# Editing an antibody against an XRE family transcriptional regulator

The target is a bacterial transcriptional regulator of the XRE family, possibly a single domain of the full protein.

Target sequence: MIIGYSEDDIPFQSRITYPMIRWIRLSKNLTQEQFGQACRIDQSVLTRIETGEIDLSLNYESRILKGCKRLNISDHTIQSIKELVQQTGE

The binder is an antibody Fv with a heavy and a light variable domain.

Starting design: VH: QVQLVQSGAEVKKPGASVKVSCKASGYTSTYNKVNWMRQAPGQGLEWMGWILPKTGYATYADKFQGRVTFTLDTSISTAYMELSRLRSDDTAVYYCARRDIYSSYGYLAYWGQGTLVTVSS VL: DVVMTQSPLSLPVTLGQPASISCRSSQSLVDEDADYNLHWYLQKPGQSPQLLIYLDLYRASGVPDRFSGSGSGTDFTLKISRVEAEDVGVYYCMQDLLSRRTFGQGTKLEIK

This is the structural model for those sequences.
């Protein structure tokens, strides 16, 4: 039994997790530089976020989600990637 | 769900080193940093730094730079903190802590039980 | 690094009364998307710290709604609307700006 969040709580889980970022980028066959441009994130920073060295803050998560919108990557696609990553244990 | 189990209490003399282990049981991720904190008797919590399992990259709080080293043995899901040139004011309970694997935010959800290190002559 | 300053350091409270704990940072903890990089922990006697409030505003799983966080910028407050016996312990704020962390000094809450 899991004690859940109220309707107004930010979910304990983030919208995007570290292993998802590579798969989201590759869903459009993009390099880190190209995806970084869409997300307004410098390539060197994006590389370090993908490894977990730089924390994926709410700010960076927001930028990545905005980049996904610019690239026409749907919420459905993002959710499918999240489920796939969870099945692989990453 | 994750449990962090730390090694047992240690008594050390000044000038020695101590190595504390932190073993994760349950599901973990190589993206999930292992943070180290300490708490001297009757005092507050101090962050010592973290190590990232995916790359082995570590960072240390300025106070501990040069005396502390974090290492990993990923084959047994265990992180280590080694503090050298011990002095009596290093007497403290040492904690490891990690975030939830499904969260990217910096709050620490899981804490080890603590390891008392006593430094005395 | 960011310095976190808590007040009061000792907080005796009558059972059933409200309590308030302040935490001030040496620099803003609010980033450009208005996210708060401040969290609250409770360390009950003889236990490891446990997460109480994350991102200033949100209760961790299982935390009663009598606990609430507020504030922004450099000034943050933890409130307990009605103190109960199980609330005894030391409360810490923690910042995690720039992937580095610092704690406040702690506030020891006691029932008088």
């Amino acid at each position: 039994m899991i004690i859940g969040y109220s309707e107004d709580d930010i979910p304990f889980q983030s919208r995007i997790t570290y292993p998802m970022i590579r798969w989201i980028r590759l869903s459009k066959n993009l390099t880190q530089e190209q995806f970084g441009q869409a997300c307004r994130i410098d390539q060197s920073v994006l590389t370090r976020i993908e490894t977990g060295e730089i924390d994926l803050s709410l700010n960076y998560e927001s930028r990545i989600l905005k980049g996904c919108k610019r690239l026409n990557i749907s919420d459905h696609t993002i959710q499918s990637i999240k489920e796939l990553v969870q099945q692989t244990g990453e | 769900q994750v449990q962090l189990v730390q090694s047992g209490a240690e008594v050390k003399k000044p000038g020695a080193s101590v190595k504390v282990s932190c073993k994760a049981s349950g599901y973990t991720s190589t993206y999930n940093k292992v943070n180290w904190m300490r708490q001297a008797p009757g005092q507050g919590l101090e962050w010592m730094g973290w190590i990232l399992p995916k790359t082995g990259y570590a960072t240390y709080a300025d106070k501990f730079q040069g005396r502390v080293t974090f290492t990993l043995d990923t084959s047994i899901s265990t992180a280590y903190m080694e503090l050298s040139r011990l002095r009596s004011d290093d007497t403290a309970v040492y904690y490891c802590a990690r975030r939830d694997i499904y969260s990217s935010y910096g709050y620490l959800a899981y804490w080890g039980q603590g390891t008392l290190v006593t430094v005395s002559s | 690094d960011v310095v976190m300053t808590q007040s009061p350091l000792s907080l005796p409270v009558t059972l059933g009364q409200p309590a308030s704990i302040s935490c001030r940072s040496s620099q803003s903890l609010v980033d450009e998307d208005a996210d708060y990089n401040l969290h609250w922990y409770l360390q009950k006697p003889g236990q490891s710290p446990q997460l109480l409030i994350y991102l200033d505003l949100y209760r961790a799983s299982g935390v009663p709604d009598r606990f609430s966080g507020s504030g922004s910028g450099t000034d943050f407050t933890l409130k307990i609307s009605r103190v109960e016996a199980e609330d005894v312990g030391v409360y810490y704020c923690m910042q995690d700006l720039l992937s580095r962390r610092t704690f406040g000094q702690g506030t020891k809450l006691e029932i008088k």

The site is mostly loop, bordered by helix. It brings together target I10 to P19, target E50 to E61, and the chain's end at G89 and E90. Residues marked heavy or light belong to the antibody, and all others to the target. Numbering is sequential along each chain.

All structures and binding effects described here come from computation rather than experiment.

## Step 1: light Y58N

Problem: Light Y58, in CDR-L2, has no stable contact with the target. What happens when it becomes asparagine?

Solution: Predicted binding is essentially unchanged, and the edit is not kept. The asparagine also stays out of contact, which probably explains the indifference. Elsewhere, light D35 picks up L58 and N59, while heavy S104 loses its hydrogen bond to L56.

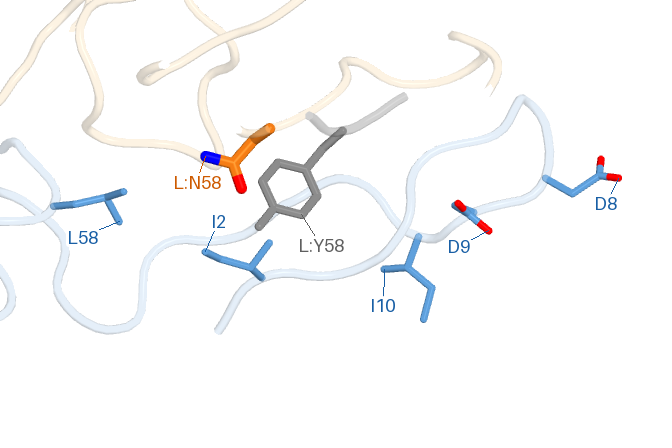
Light Y58N with target I2, D8, D9, I10 and L58, showing the old side chain in gray, the new in orange and target residues in blue. In every panel, a dashed line is a polar contact in that particular model; the text follows the consensus of the predictions, so the two can differ.

## Step 2: heavy Y107S

Problem: Heavy Y107, in CDR-H3, hydrogen-bonds to the backbone of target F12. Can serine, which also has a hydroxyl, take its place?

Solution: The edit is predicted to be damaging and is dropped. No reliable bound arrangement emerges, so new contacts cannot be assigned. Serine may lack the reach and aromatic bulk this position needs.

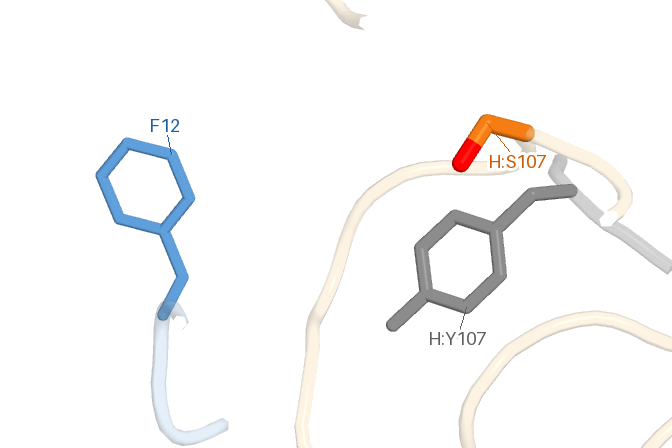
Heavy Y107S beside target F12.

## Step 3: light S99R

Problem: Light S99, in CDR-L3, hydrogen-bonds to the backbone of target D55. How does a positive arginine fare beside this acidic residue?

Solution: Predicted binding is reduced, so serine stays. The variant cannot be placed on the target with confidence. One possibility is that arginine is too large for a spot where serine approaches the backbone closely.

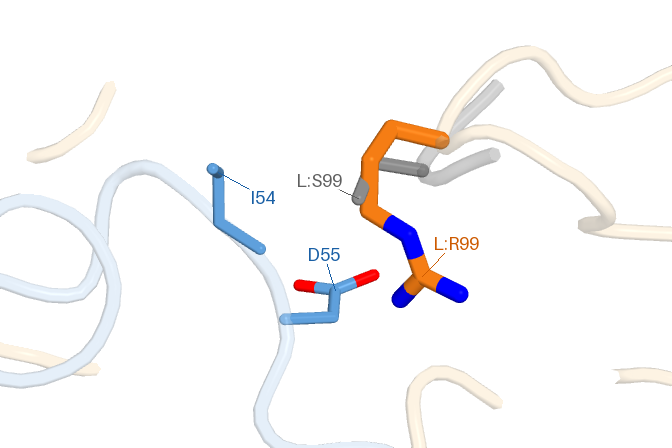
Light S99R, laid onto the earlier design's pose, with target I54 and D55.

## Step 4: light D31E

Problem: Light D31, in CDR-L1, only grazes target N59. What follows from lengthening the side chain while keeping its charge?

Solution: The modelled interface improves, making this the best design so far. The contacts do not explain why: glutamate finds no steady partner at this stage, light E32 loses its salt bridge to R63, and heavy Y102 leaves Q13.

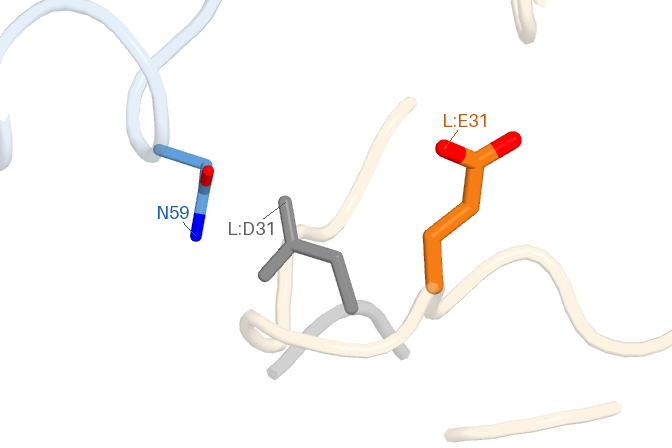
Light D31E near target N59.

## Step 5: light R101H

Problem: Light R101, in CDR-L3, forms a salt bridge with target D55. Can histidine do the same job?

Solution: The edit is predicted to diminish binding and is discarded. Histidine makes no lasting contact, although the Q13 and R63 contacts lost in the previous step return. Shorter and mostly uncharged at neutral pH, it is probably a poor partner for the aspartate.

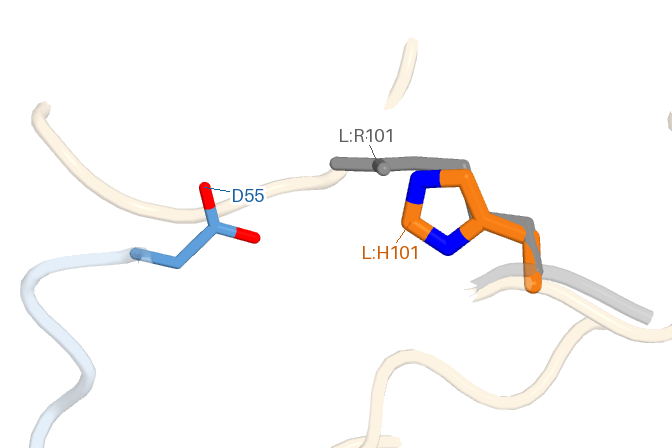
Light R101H with target D55.

## Step 6: heavy K54S

Problem: Heavy K54, in CDR-H2, brushes target T51. Does shortening it to serine matter?

Solution: Predicted binding is reduced, and lysine remains. The variant has no dependable pose, and so faint a contact hardly accounts for the result. Lysine's length, or its charge near acidic E50 and E53, may contribute.

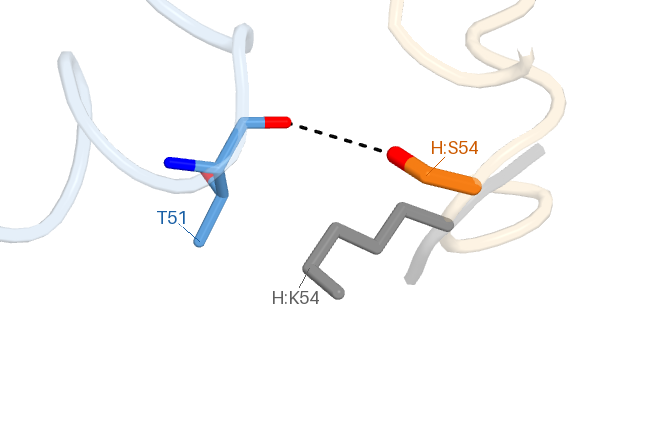
Heavy K54S next to target T51.

## Step 7: light A34I

Problem: Light A34, in CDR-L1, just reaches target N59. What does a larger, branched side chain do here?

Solution: Isoleucine is predicted to be advantageous and is carried forward. It lightly touches L58, N59 and S62. It may cover this helical surface more fully than alanine, though such marginal contacts are thin evidence.

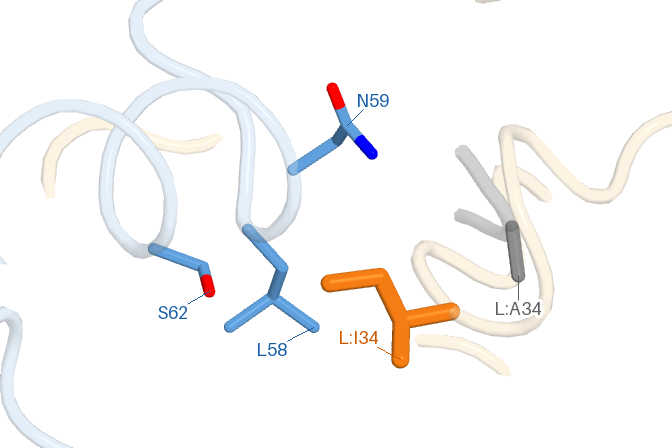
Light A34I with target L58, N59 and S62.

## Step 8: light Y58N

Problem: In the best design so far, light Y58 rests against target F12. How does asparagine fare in this setting?

Solution: The edit is predicted to be tolerated but brings no gain, so tyrosine stays. Asparagine loses touch with F12, and the hydrogen bond from light Y54 to the F12 backbone also goes. Neither contact appears essential here.

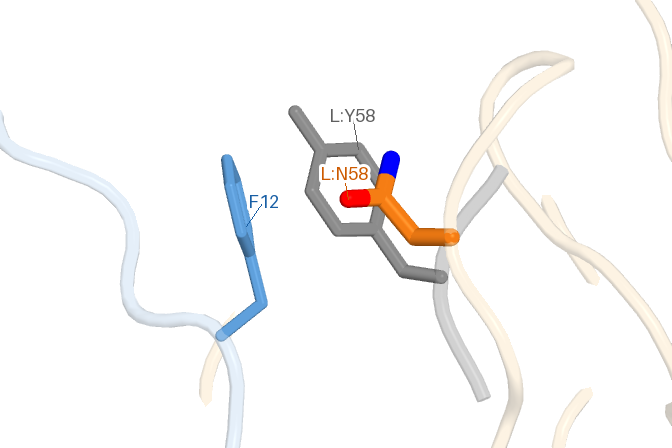
Light Y58N beside target F12.

## Step 9: heavy S104L

Problem: Heavy S104, in CDR-H3, sits against target Y18 and L56. Its backbone hydrogen-bonds to S14 and Y18, and its hydroxyl to S14 and the L56 backbone. What does hydrophobic leucine do here?

Solution: The modelled interface deteriorates, and serine is retained. The antibody shifts, with leucine lying against S14, L56, L58 and E61 but making none of serine's hydrogen bonds. Heavy Y105 also loses its bond to E61. The new packing apparently cannot repay the loss of this polar network.

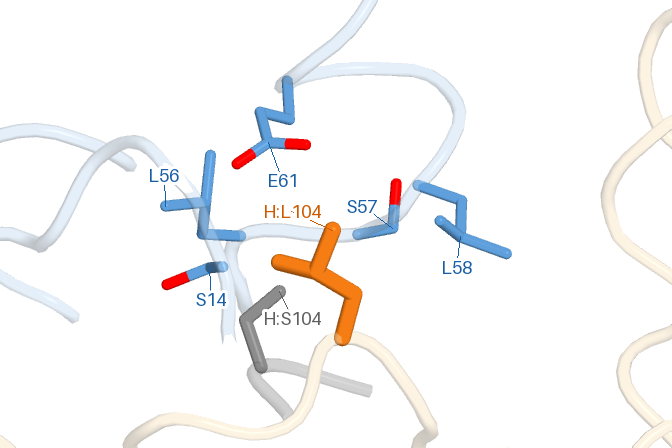
Heavy S104L with target S14, L56, S57, L58 and E61, the old binder laid onto the new pose.

## Step 10: heavy T30I/Y57L/I101P

Problem: Heavy T30 in CDR-H1 skims target E90, heavy Y57 in CDR-H2 leans on E53, and heavy I101 in CDR-H3 has no consistent partner. What if they become isoleucine, leucine and proline together?

Solution: The combination is predicted to boost binding, and all three edits are kept. Leucine maintains the E53 contact, while the other two make no steady contact. Heavy Y107 regains its hydrogen bond to F12, but heavy Y102 loses its backbone bond to S14 and light L55 leaves F12. Proline might stiffen CDR-H3 usefully, but no edit can be credited alone.

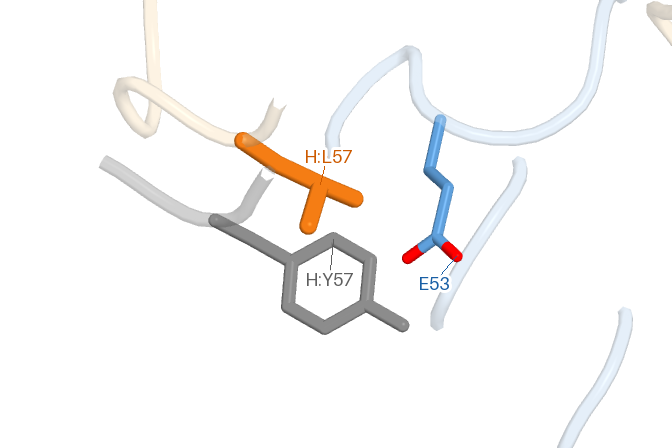
Heavy Y57L with target E53.

## Step 11: heavy R99G

Problem: Heavy R99, at the base of CDR-H3, lies against target Y18. What is the effect of removing its side chain?

Solution: Glycine is predicted to be damaging and is not adopted. It makes no stable contact, and the pose moves. Heavy S104 trades its hydrogen bonds with S14 for new ones to the Y18 and L56 backbones. Lost packing and a floppier loop are both plausible causes.

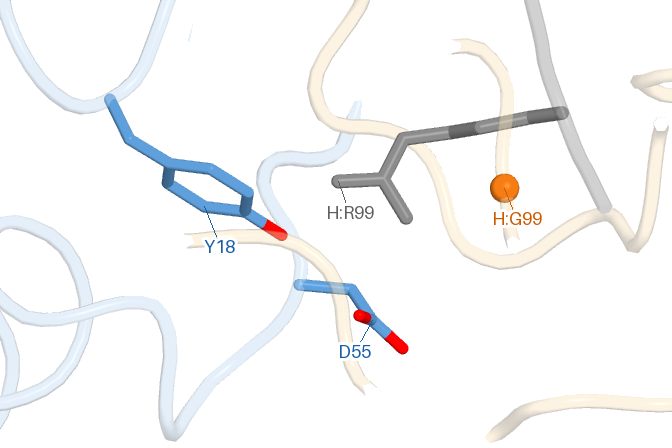
Heavy R99G with target Y18 and D55.

## Step 12: heavy Y102S

Problem: Heavy Y102, in CDR-H3, contacts target Q13. What changes when its ring gives way to a small serine?

Solution: Predicted binding holds about level, so the best design so far stands. In a shifted pose, serine still meets Q13 and forms a backbone-to-backbone hydrogen bond with S14, while heavy D100 and heavy Y107 settle against F12. The ring at this position seems dispensable.

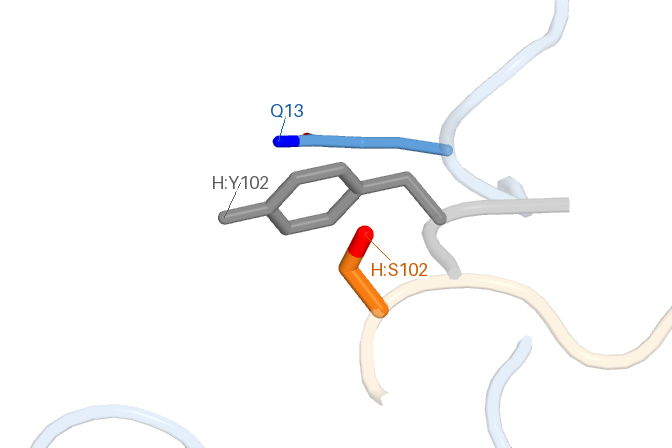
Heavy Y102S near target Q13.

## Step 13: heavy K33Q/K54S/Y102S

Problem: Heavy K33, in CDR-H1, hydrogen-bonds to the backbones of target G52 and E53, lies along E53 and forms a salt bridge with D55. Heavy K54 touches T51, and heavy Y102 touches Q13. How do glutamine and two serines fare in their places?

Solution: Predicted binding is sharply reduced, and the set is rejected. The antibody repositions. Glutamine keeps the backbone bonds but loses the salt bridge, heavy S54 bonds to the T51 backbone, and heavy S102 bonds through its backbone to S14. Removing two positive charges beside an acidic patch is a likely cause, although this step cannot separate the edits.

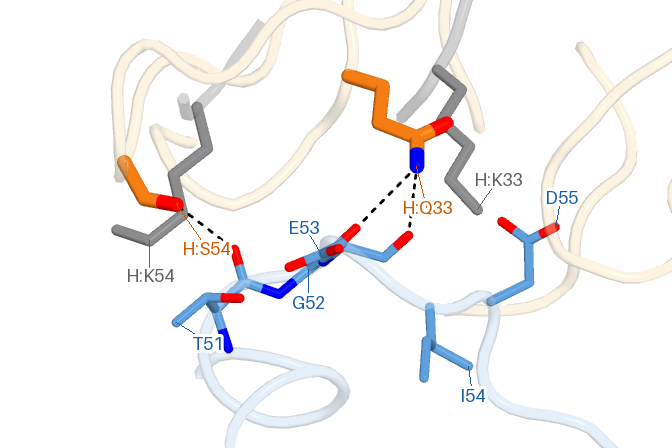
Heavy K33Q/K54S with target T51, G52, E53, I54 and D55.

## Step 14: heavy Y107F

Problem: Heavy Y107 now touches target P11 and hydrogen-bonds to the F12 backbone. What happens if it keeps its ring but loses its hydroxyl?

Solution: Predicted binding is improved, and phenylalanine joins the design. The pose adjusts so that the ring rests on F12. Heavy D100 also meets F12, light Y58 reaches I10, and heavy Y102 recovers its backbone bond to S14. Together with the serine result in step 2, this suggests that the ring matters more than the hydroxyl.

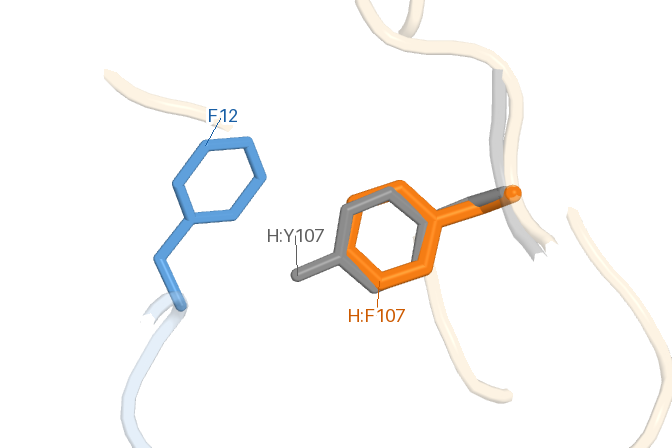
Heavy Y107F with target F12, the old binder laid onto the new pose.

## Step 15: heavy K33Y

Problem: Heavy K33 still engages target G52 and E53 and pairs with the charge of D55. Can tyrosine substitute?

Solution: The modelled interface deteriorates greatly, so lysine stays. Tyrosine hydrogen-bonds to D55 and the G52 backbone but gives up E53. Heavy R99 forms its own salt bridge to D55 without rescuing the design. Since glutamine also lacks a charge, the likely lesson is that neutral hydrogen bonds cannot replace this lysine.

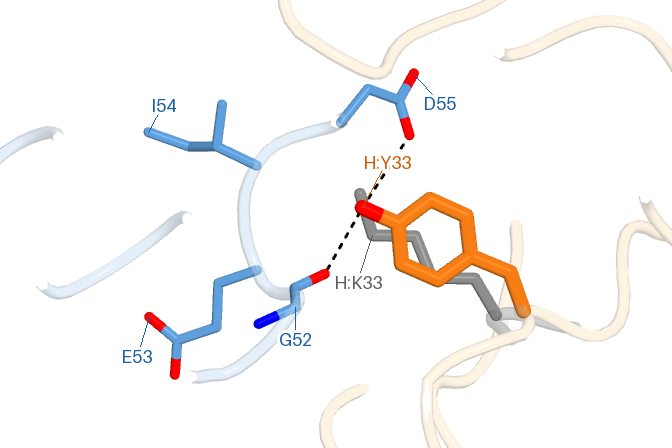
Heavy K33Y with target G52, E53, I54 and D55.

## Step 16: heavy Y102S

Problem: With heavy F107 in place, heavy Y102 touches target Q13 and pairs backbone to backbone with S14. What does serine do now?

Solution: This time the edit is predicted to be advantageous, and it is kept. Serine makes the same contacts as tyrosine, so these do not explain the gain. The contrast with step 12 suggests that a small residue suits the loop as arranged around heavy F107.

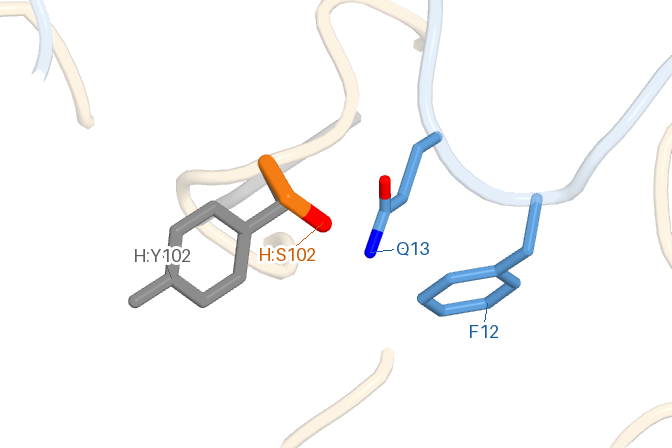
Heavy Y102S with target F12 and Q13.

## Step 17: heavy K54Q

Problem: Heavy K54 rests on target T51. How does glutamine, fairly long but neutral, compare?

Solution: The edit is predicted to diminish binding and is left out. Glutamine contacts and hydrogen-bonds to Y18 instead. In the altered pose, CDR-H1 gains contacts with T88 and G89, while heavy K33 and heavy L52 lose their packing against E53. As serine also falls short, the positive charge may help align the antibody with the acidic loop.

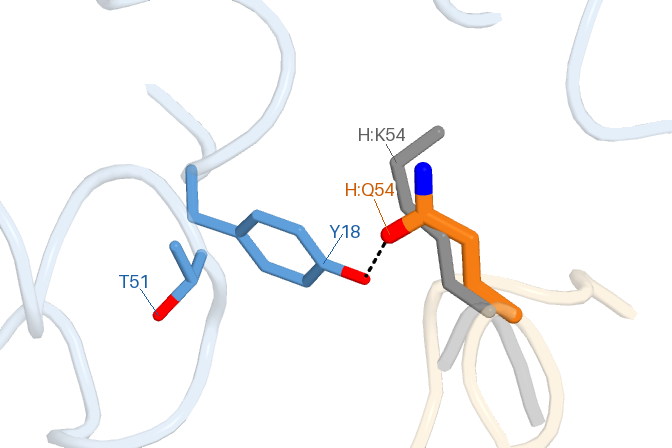
Heavy K54Q with target Y18 and T51, the old binder laid onto the new pose.

## The final design

The best design overall comes from step 16 and carries heavy T30I/Y57L/I101P/Y102S/Y107F and light D31E/A34I. Its predicted binding is greatly improved over the start, and its interface is modelled with confidence.

Final design: VH: QVQLVQSGAEVKKPGASVKVSCKASGYTSIYNKVNWMRQAPGQGLEWMGWILPKTGLATYADKFQGRVTFTLDTSISTAYMELSRLRSDDTAVYYCARRDPSSSYGFLAYWGQGTLVTVSS VL: DVVMTQSPLSLPVTLGQPASISCRSSQSLVEEDIDYNLHWYLQKPGQSPQLLIYLDLYRASGVPDRFSGSGSGTDFTLKISRVEAEDVGVYYCMQDLLSRRTFGQGTKLEIK

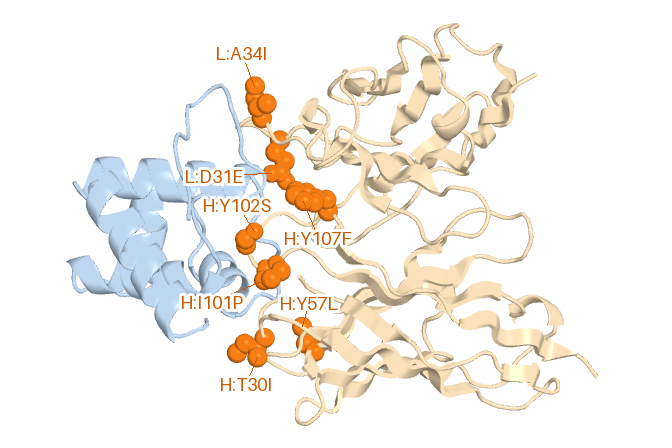
The whole final complex, with the target in pale blue, the binder in pale orange and side chains that differ from the start as orange spheres.

## What this target wants from a binder

The predictions favor positive charge facing the acidic stretch from target E50 to D55. Heavy K33 and light R101 form salt bridges with D55, and heavy K54 sits at T51. Neighboring E53 accepts packing from either tyrosine or leucine at heavy position 57.

Close to the target's backbone, they favor small polar residues: heavy S104 among S14, Y18 and L56, and light S99 at D55. Heavy position 102 bonds to S14 through its backbone, and serine is preferred there once heavy F107 is present.

Around the target's aromatic residues, they favor substantial side chains, with phenylalanine at heavy position 107 against F12 and heavy R99 against Y18. Heavy Y31 and heavy Y105 also make broad contacts, though no edit tests them. Near N59, the longer light E31 and light I34 are preferred, for less certain reasons.

The predictions argue against neutralizing the basic residues, especially heavy K33, putting bulky side chains in place of heavy S104 or light S99, and cutting heavy R99 or the ring at heavy position 107 down to a tiny residue.